Designing a minibinder against a Holliday junction resolvase

The site on this Holliday junction resolvase from Eubacteriales posed a problem of mixed chemistry. Its strands carried leucine, isoleucine and phenylalanine, while the surrounding loops held serines and charged residues. Covering nonpolar side chains is generally favorable, but taking water away from polar ones has a cost unless they find new partners. All the structures and binding outcomes described here were predicted by a model, and none was measured.

The target sequence was: MARTNYQRGYEIERKIVHQLTDQGYLVLRSAGSHSKIDVLGISKQRIVAVQSKRTKKFTPSVYKKEIQQIQEILQEYELGEKIDFEFWVWVDREGFRKWKVTDEVVKEVA

The starting minibinder, 63 residues long, was: MSKKKKLKVLSKKVKRIFKKIDKSDEETFGDNLQDLVDVAQALNYALNGNYEKIDPEVLKDDD

The predicted pose of the binder on its target:
Amino acid sequence: MARTNYQRGYEIERKIVHQLTDQGYLVLRSAGSHSKIDVLGISKQRIVAVQSKRTKKFTPSVYKKEIQQIQEILQEYELGEKIDFEFWVWVDREGFRKWKVTDEVVKEVA
Amino acid sequence: MSKKKKLKVLSKKVKRIFKKIDKSDEETFGDNLQDLVDVAQALNYALNGNYEKIDPEVLKDDD
């Protein structure tokens, strides 16, 4: 096996850290590659929690359960006021596709 | 403290700390930002099911 799942996850996490750092966030990495939240960014305006996945081919319906789990957290604990949740998918050769997830809305963002 | 209570405490602290940051001066801004980082780390643990790793000091309601 040329690359482990851990090595692939670490590479994606590094990319997220770099993008958020370039946007001015202080970045906290999660321990372990199996956490639901991979990266947490802190700014003067908000905290952003990022869950990420990697795929060779993007199929939107594959992530429905992950997004629903985020929405359940947002609904149960009222966490959406200053804490934004985003779902990022690295698509090989294409880059990140990103969604903002609220308790009722999932909207792709830049 | 229950998991639901821990999350509510952390959520209230985030809101309060952002208000403190808005009112910060040169002497208080660094401390308020550090408080936000500490609460954000606790949220990171809580959102990933690692409630035992949360520093109990962060869970104290001081305001």
């Amino acid at each position: 096996m040329a690359r482990t799942n851990y090595q692939r996850g670490y590479e994606i996490e590094r990319k997220i850290v770099h993008q958020l750092t370039d946007q001015g966030y202080l970045v906290l990495r999660s321990a372990g590659s199996h956490s639901k939240i991979d990266v947490l960014g802190i700014s003067k305006q908000r905290i952003v929690a990022v869950q990420s996945k990697r795929t060779k081919k993007f199929t939107p319906s594959v992530y429905k359960k992950e997004i629903q789990q985020i929405q359940e957290i947002l609904q149960e604990y009222e966490l959406g006021e200053k804490i934004d949740f985003e779902f990022w998918v690295w698509v090989d050769r294409e880059g990140f596709r990103k969604w903002k997830v609220t308790d009722e809305v999932v909207k792709e963002v830049a | 403290m229950s998991k639901k209570k821990k999350l509510k405490v952390l959520s209230k602290k985030v809101k309060r700390i952002f208000k403190k940051i808005d009112k910060s001066d040169e002497e208080t801004f660094g401390d308020n930002l550090q408080d936000l980082v500490d609460v954000a780390q606790a949220l990171n643990y809580a959102l990933n099911g690692n409630y035992e790793k949360i520093d109990p000091e962060v869970l104290k309601d001081d305001d």

Trial 1 made the change S11→I in the binder's first helix and scored far above the starting design. The start had no reliably predicted position on the target, whereas the variant settled with I11 against target I47, K82 and I83. Replacing a small hydroxyl side chain with a branched hydrocarbon probably gave the helix a nonpolar anchor on the two isoleucines and the lysine's carbon chain. The change was kept.

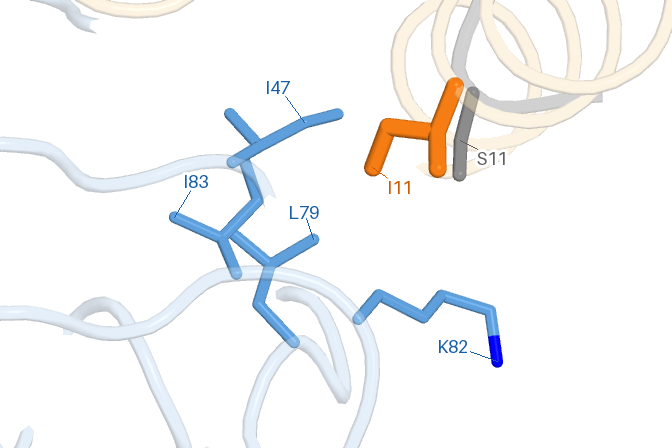
S11→I beside target I47, L79, K82 and I83, with the old binder overlaid on the new pose, the old side chain gray, the new one orange and target residues blue. The close-ups each come from a single predicted structure, whose polar contacts are dashed; only those that persist from model to model count as bonds in the text.

Trial 2, F18→M further along the first helix, scored below the best design so far. Methionine lay against target I42, S43 and K44, just as phenylalanine had. Binder V14, D22 and N48 picked up packing against target I42, K44 and S35 respectively, while binder I11 lost target I47. That loss may have mattered, but the contacts offered no clear explanation. F18 stayed.

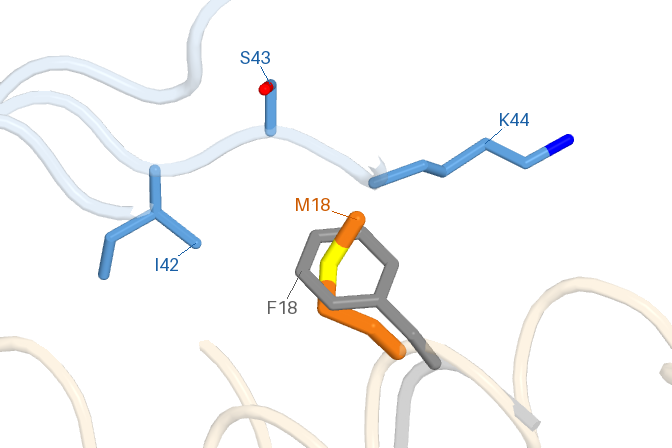
F18→M with target I42, S43 and K44.

Trial 3 combined K8→E and D22→H in the first helix, and the pair scored below the best design so far. Binder K8 had formed a salt bridge with target E78, and E8 formed one with target K82 instead. Binder D22 had paired with target K44, which the mostly neutral histidine only grazed. Losing that charge pair was a plausible cost, although other contacts also moved and neither change was tested alone. Both were dropped.

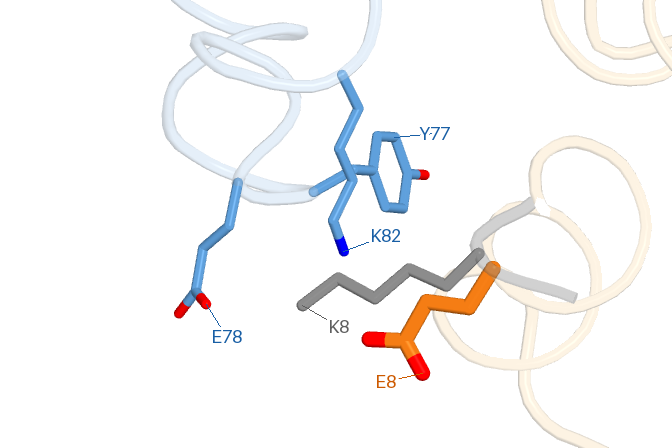
K8→E with target Y77, E78 and K82.

Trial 4 placed L36→W in the second helix. It scored far below the best design so far and was discarded. Leucine had rested on L26 in a target strand, and with tryptophan the model could no longer place the binder with confidence. Both side chains are hydrophobic, so the size and rigidity of the indole were the likelier difficulty.

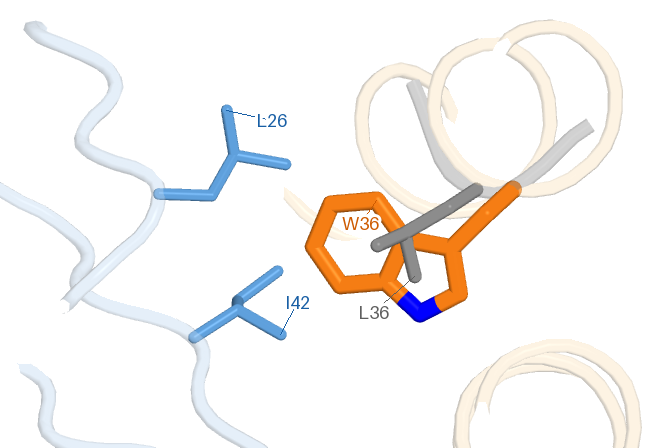
L36→W overlaid on the earlier pose, with target L26 and I42.

In trial 5, K3→R in the first helix and L43→F in the second together scored far below the best design so far. Binder K3 had leaned on target Y77, but arginine found no lasting partner. Binder L43 had met target L40 and I47, whereas phenylalanine met L26, L28 and I42 in a different binding arrangement. The ring may not have fitted the leucine's space, though the arginine could have contributed. Neither was kept.

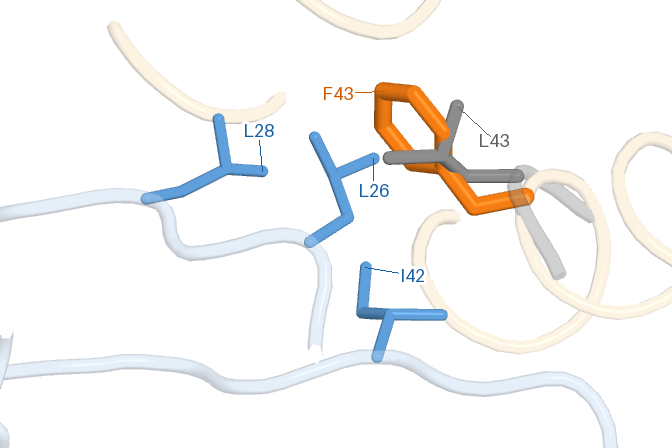
L43→F with target L26, L28 and I42, the old binder overlaid on the new pose.

Trial 6 paired F18→W in the first helix with A40→L in the second and scored far below the best design so far. Binder F18 had covered target I42, S43 and K44, and binder A40 had sat against target L28. With both enlarged, no dependable pose emerged. Crowding at either position could have been responsible, and both changes were set aside.

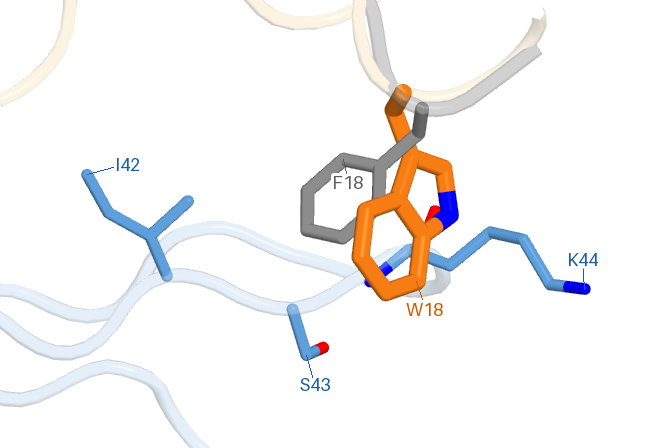
F18→W overlaid on the earlier pose, with target I42, S43 and K44.

Trial 7, N44→L in the second helix, scored above the best design so far. Asparagine had touched target L28 and L40 and made a hydrogen bond to the backbone of R29. Leucine gave up that bond but spread across target L28, R29, S30, I37 and L40. Binder V14, V37 and N48 also gained packing, while binder K8 let go of target E78 and K82, and binder I11 of target I47. Broader nonpolar coverage apparently outweighed the losses, and L44 was carried forward.

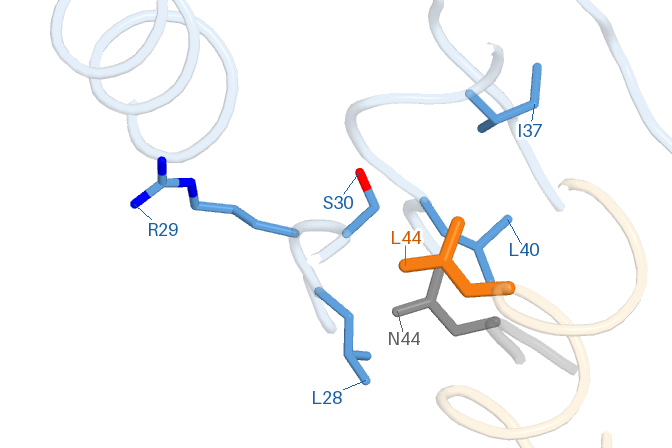
N44→L with target L28, R29, S30, I37 and L40.

Trial 8 changed the same position again, L44→V, and scored below the best design so far. Valine still reached target S30 and L40 but no longer L28, R29 or I37. Being hydrophobic was evidently not enough, and leucine's extra length seemed necessary to span this patch. Leucine remained.

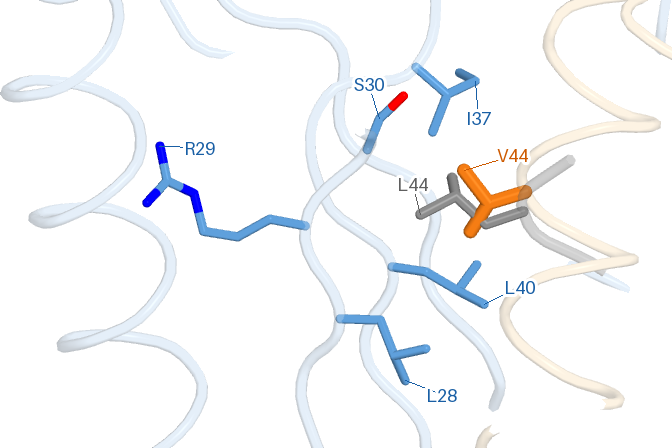
L44→V with target L28, R29, S30, I37 and L40.

Trial 9 introduced K4→N near the start of the first helix and scored about level with the best design so far. Lysine had lain against target Y77 and formed a salt bridge with E78. Asparagine merely brushed Y77, while binder N48 gained a hydrogen bond to target S30. Either the salt bridge was worth little, as is common for water-exposed charge pairs, or the new bond offset it. K4 was retained.

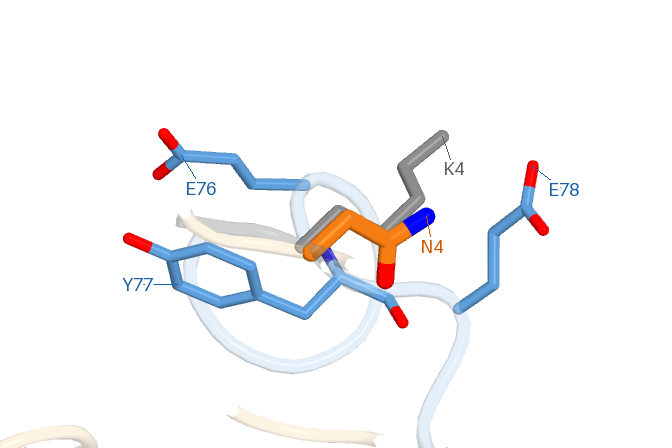
K4→N with target E76, Y77 and E78.

With A40→W in the second helix, trial 10 scored far below the best design so far. Alanine's methyl group had been tucked against target L28 and I42, and the tryptophan variant had no trustworthy placement. The helix probably passed too close to the target strands here to admit a large ring. Alanine stayed.

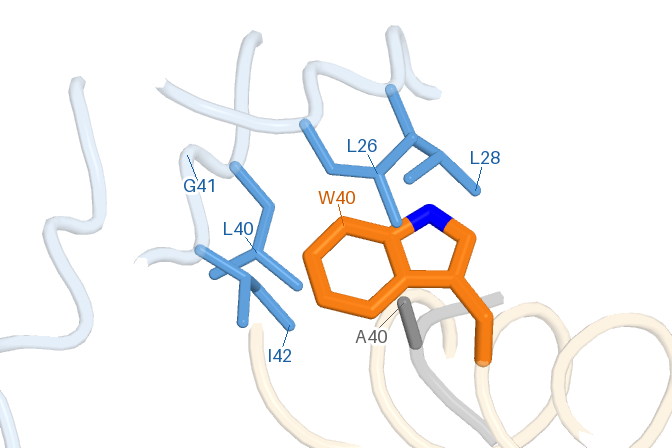
A40→W overlaid on the earlier pose, with target L26, L28, L40, G41 and I42.

Trial 11 joined K3→I in the first helix to L43→A in the second, and the result scored far below the best design so far. Isoleucine did not maintain the lysine's contact with target Y77. Alanine touched target I42 in place of L40 and I47, the binder shifted, and its L44 slipped off target R29 and S30. Together with trial 5, this suggested that L43 helped seat the helix, but both trials also removed binder K3. Neither change was adopted.

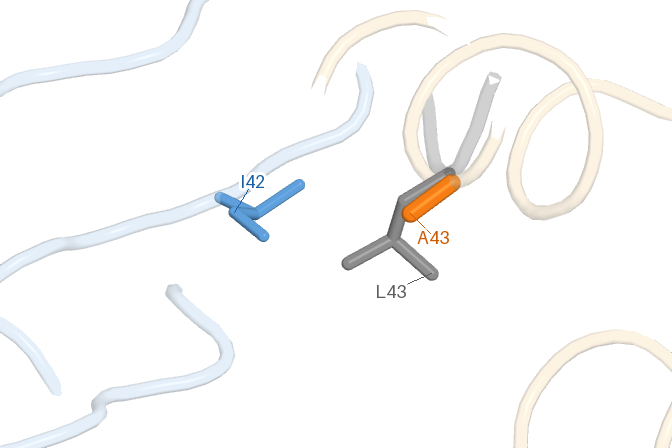
L43→A with target I42, the old binder overlaid on the new pose.

Trial 12 changed two neighbors in the second helix, L47→M and N48→M, and scored far below the best design so far. Binder L47 had rested on target I83, while N48 had touched target S35 and I37 and hydrogen-bonded to the backbone of K36 and I37. The variant docked differently, with M47 on target L26 and I42 and M48 on target K44. Methionine cannot reproduce an amide's hydrogen bonds, a possible cause that the double change did not isolate. Both were discarded.

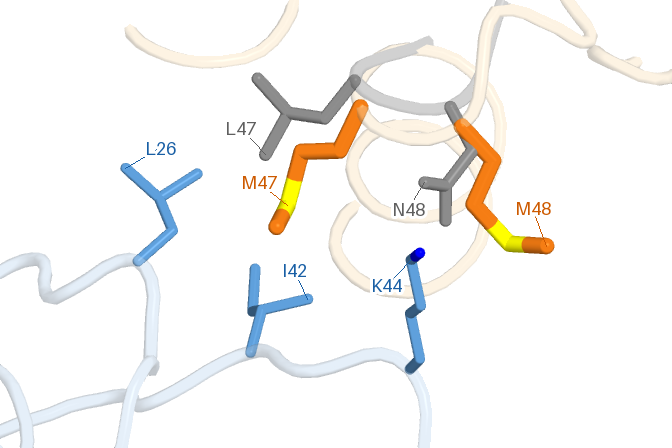
L47→M and N48→M with target L26, I42 and K44, the old binder overlaid on the new pose.

Trial 13 brought L7→F and F18→M into the first helix and scored above the best design so far. Leucine had touched target Y77, and phenylalanine reached both Y77 and L79. M18 kept the same target neighbors, I42, S43 and K44. Binder Y51, in a loop, gained a hydrogen bond to target Y77, and binder L43 took over the contact with target I83 from L47. The ring at position 7 was a tempting explanation, since F18→M alone had scored lower in trial 2, but that comparison predated L44. The two changes were carried forward together.

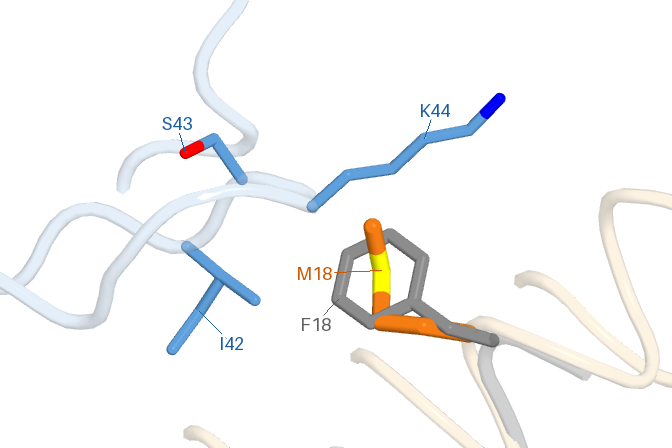
F18→M with target I42, S43 and K44.

Trial 14, A40→Y in the second helix, scored far below the best design so far. Alanine's fit against target L28 and I42 gave way to an uncertain pose, as it had with tryptophan. This strengthened the inference that an aromatic ring was too bulky here, and the change was dropped.

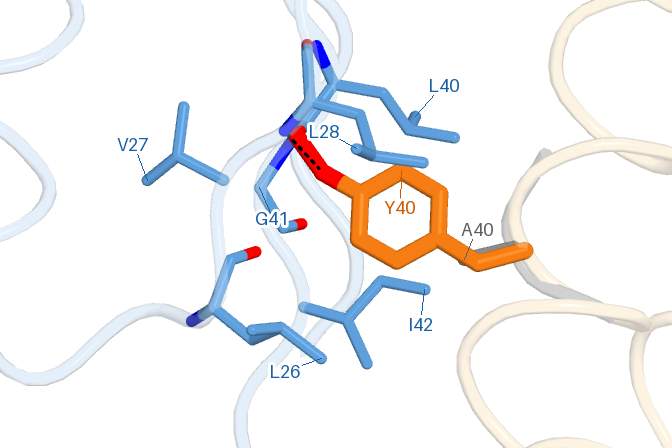
A40→Y with target L26, V27, L28, L40, G41 and I42.

Trial 15 restored a starting residue in the first helix, I11→S, and scored far below the best design so far. Isoleucine had contacted target K82 and I83, and serine held only K82. Even with the later changes in place, the predicted binding seemed to depend on nonpolar bulk against target I83. I11 was kept.

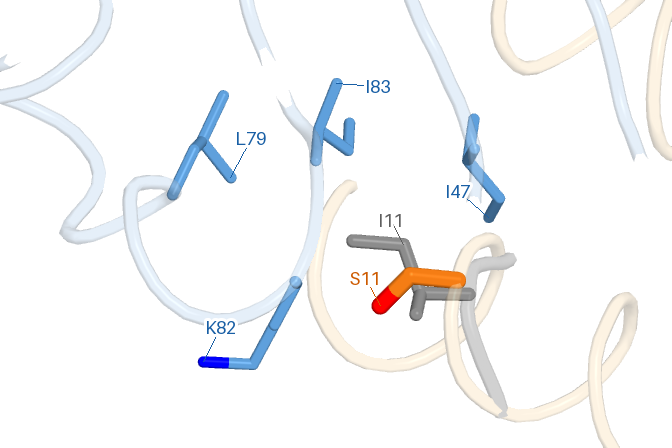
I11→S with target I47, L79, K82 and I83.

In trial 16, A40→E in the second helix scored about the same as the best design so far. Glutamate added target L26 and L40 to alanine's partners, L28 and I42. Binder L47 gained target L40, while binder M18 lost target I42. The position could therefore take more than a methyl group. A slender, flexible chain may have fitted where rings could not, with its extra packing perhaps offset by placing a charge near hydrocarbon. A40 was retained.

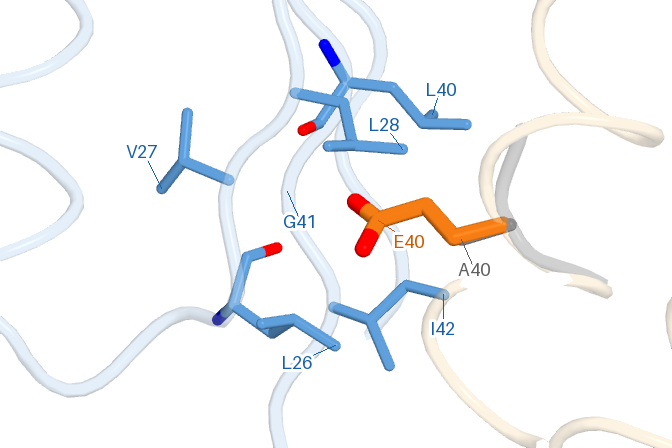
A40→E with target L26, V27, L28, L40, G41 and I42.

Trial 17 combined F7→I and D22→E in the first helix, which scored below the best design so far. Isoleucine still met target Y77 and L79, and glutamate preserved the salt bridge with target K44. Binder L47 moved from target F85 to I83. Such similar contacts did not explain the drop, though an aromatic ring may have suited the target's tyrosine better. Neither change was kept.

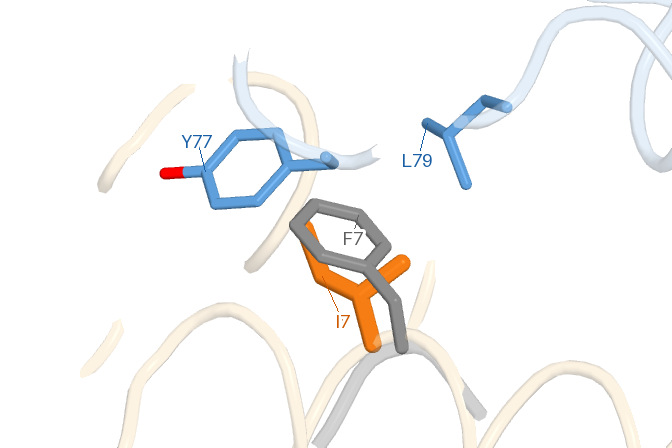
F7→I with target Y77 and L79.

The best design overall came from trial 13 and carried L7→F, S11→I, F18→M and N44→L. It scored far above the start and had a confidently predicted interface.

Its sequence was: MSKKKKFKVLIKKVKRIMKKIDKSDEETFGDNLQDLVDVAQALLYALNGNYEKIDPEVLKDDD

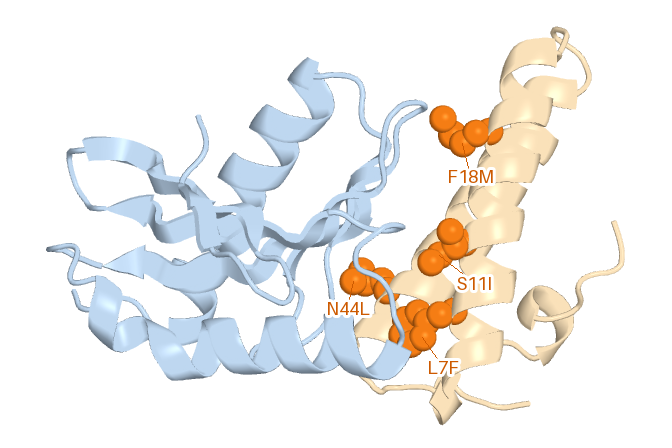
The whole final complex, with the target pale blue, the binder pale orange and side chains that differ from the start as orange spheres.

The predictions favored two helices laying closely fitted nonpolar side chains across the target's strands and adjoining loops. The clearest evidence was for isoleucine at binder position 11, against target K82 and I83, and leucine at 44, spanning target L28, I37 and L40. Leucine at 36 suited target L26, and position 40 accepted alanine or glutamate. Support for binder F7 with M18, and for K3, L43 and L47, came only from paired changes.

Around that core, the favored design kept polar partners for polar groups: binder N48 at the backbone of target K36 and I37, binder D22 at target K44, and binder Y51 at target Y77. Their separate contributions were not established, while the salt bridge from binder K4 appeared dispensable. The predictions argued against serine at binder position 11, the shorter valine at 44, tryptophan at 36 and aromatic rings at 40. Added hydrophobic bulk appeared to help only where its size and shape matched the space available.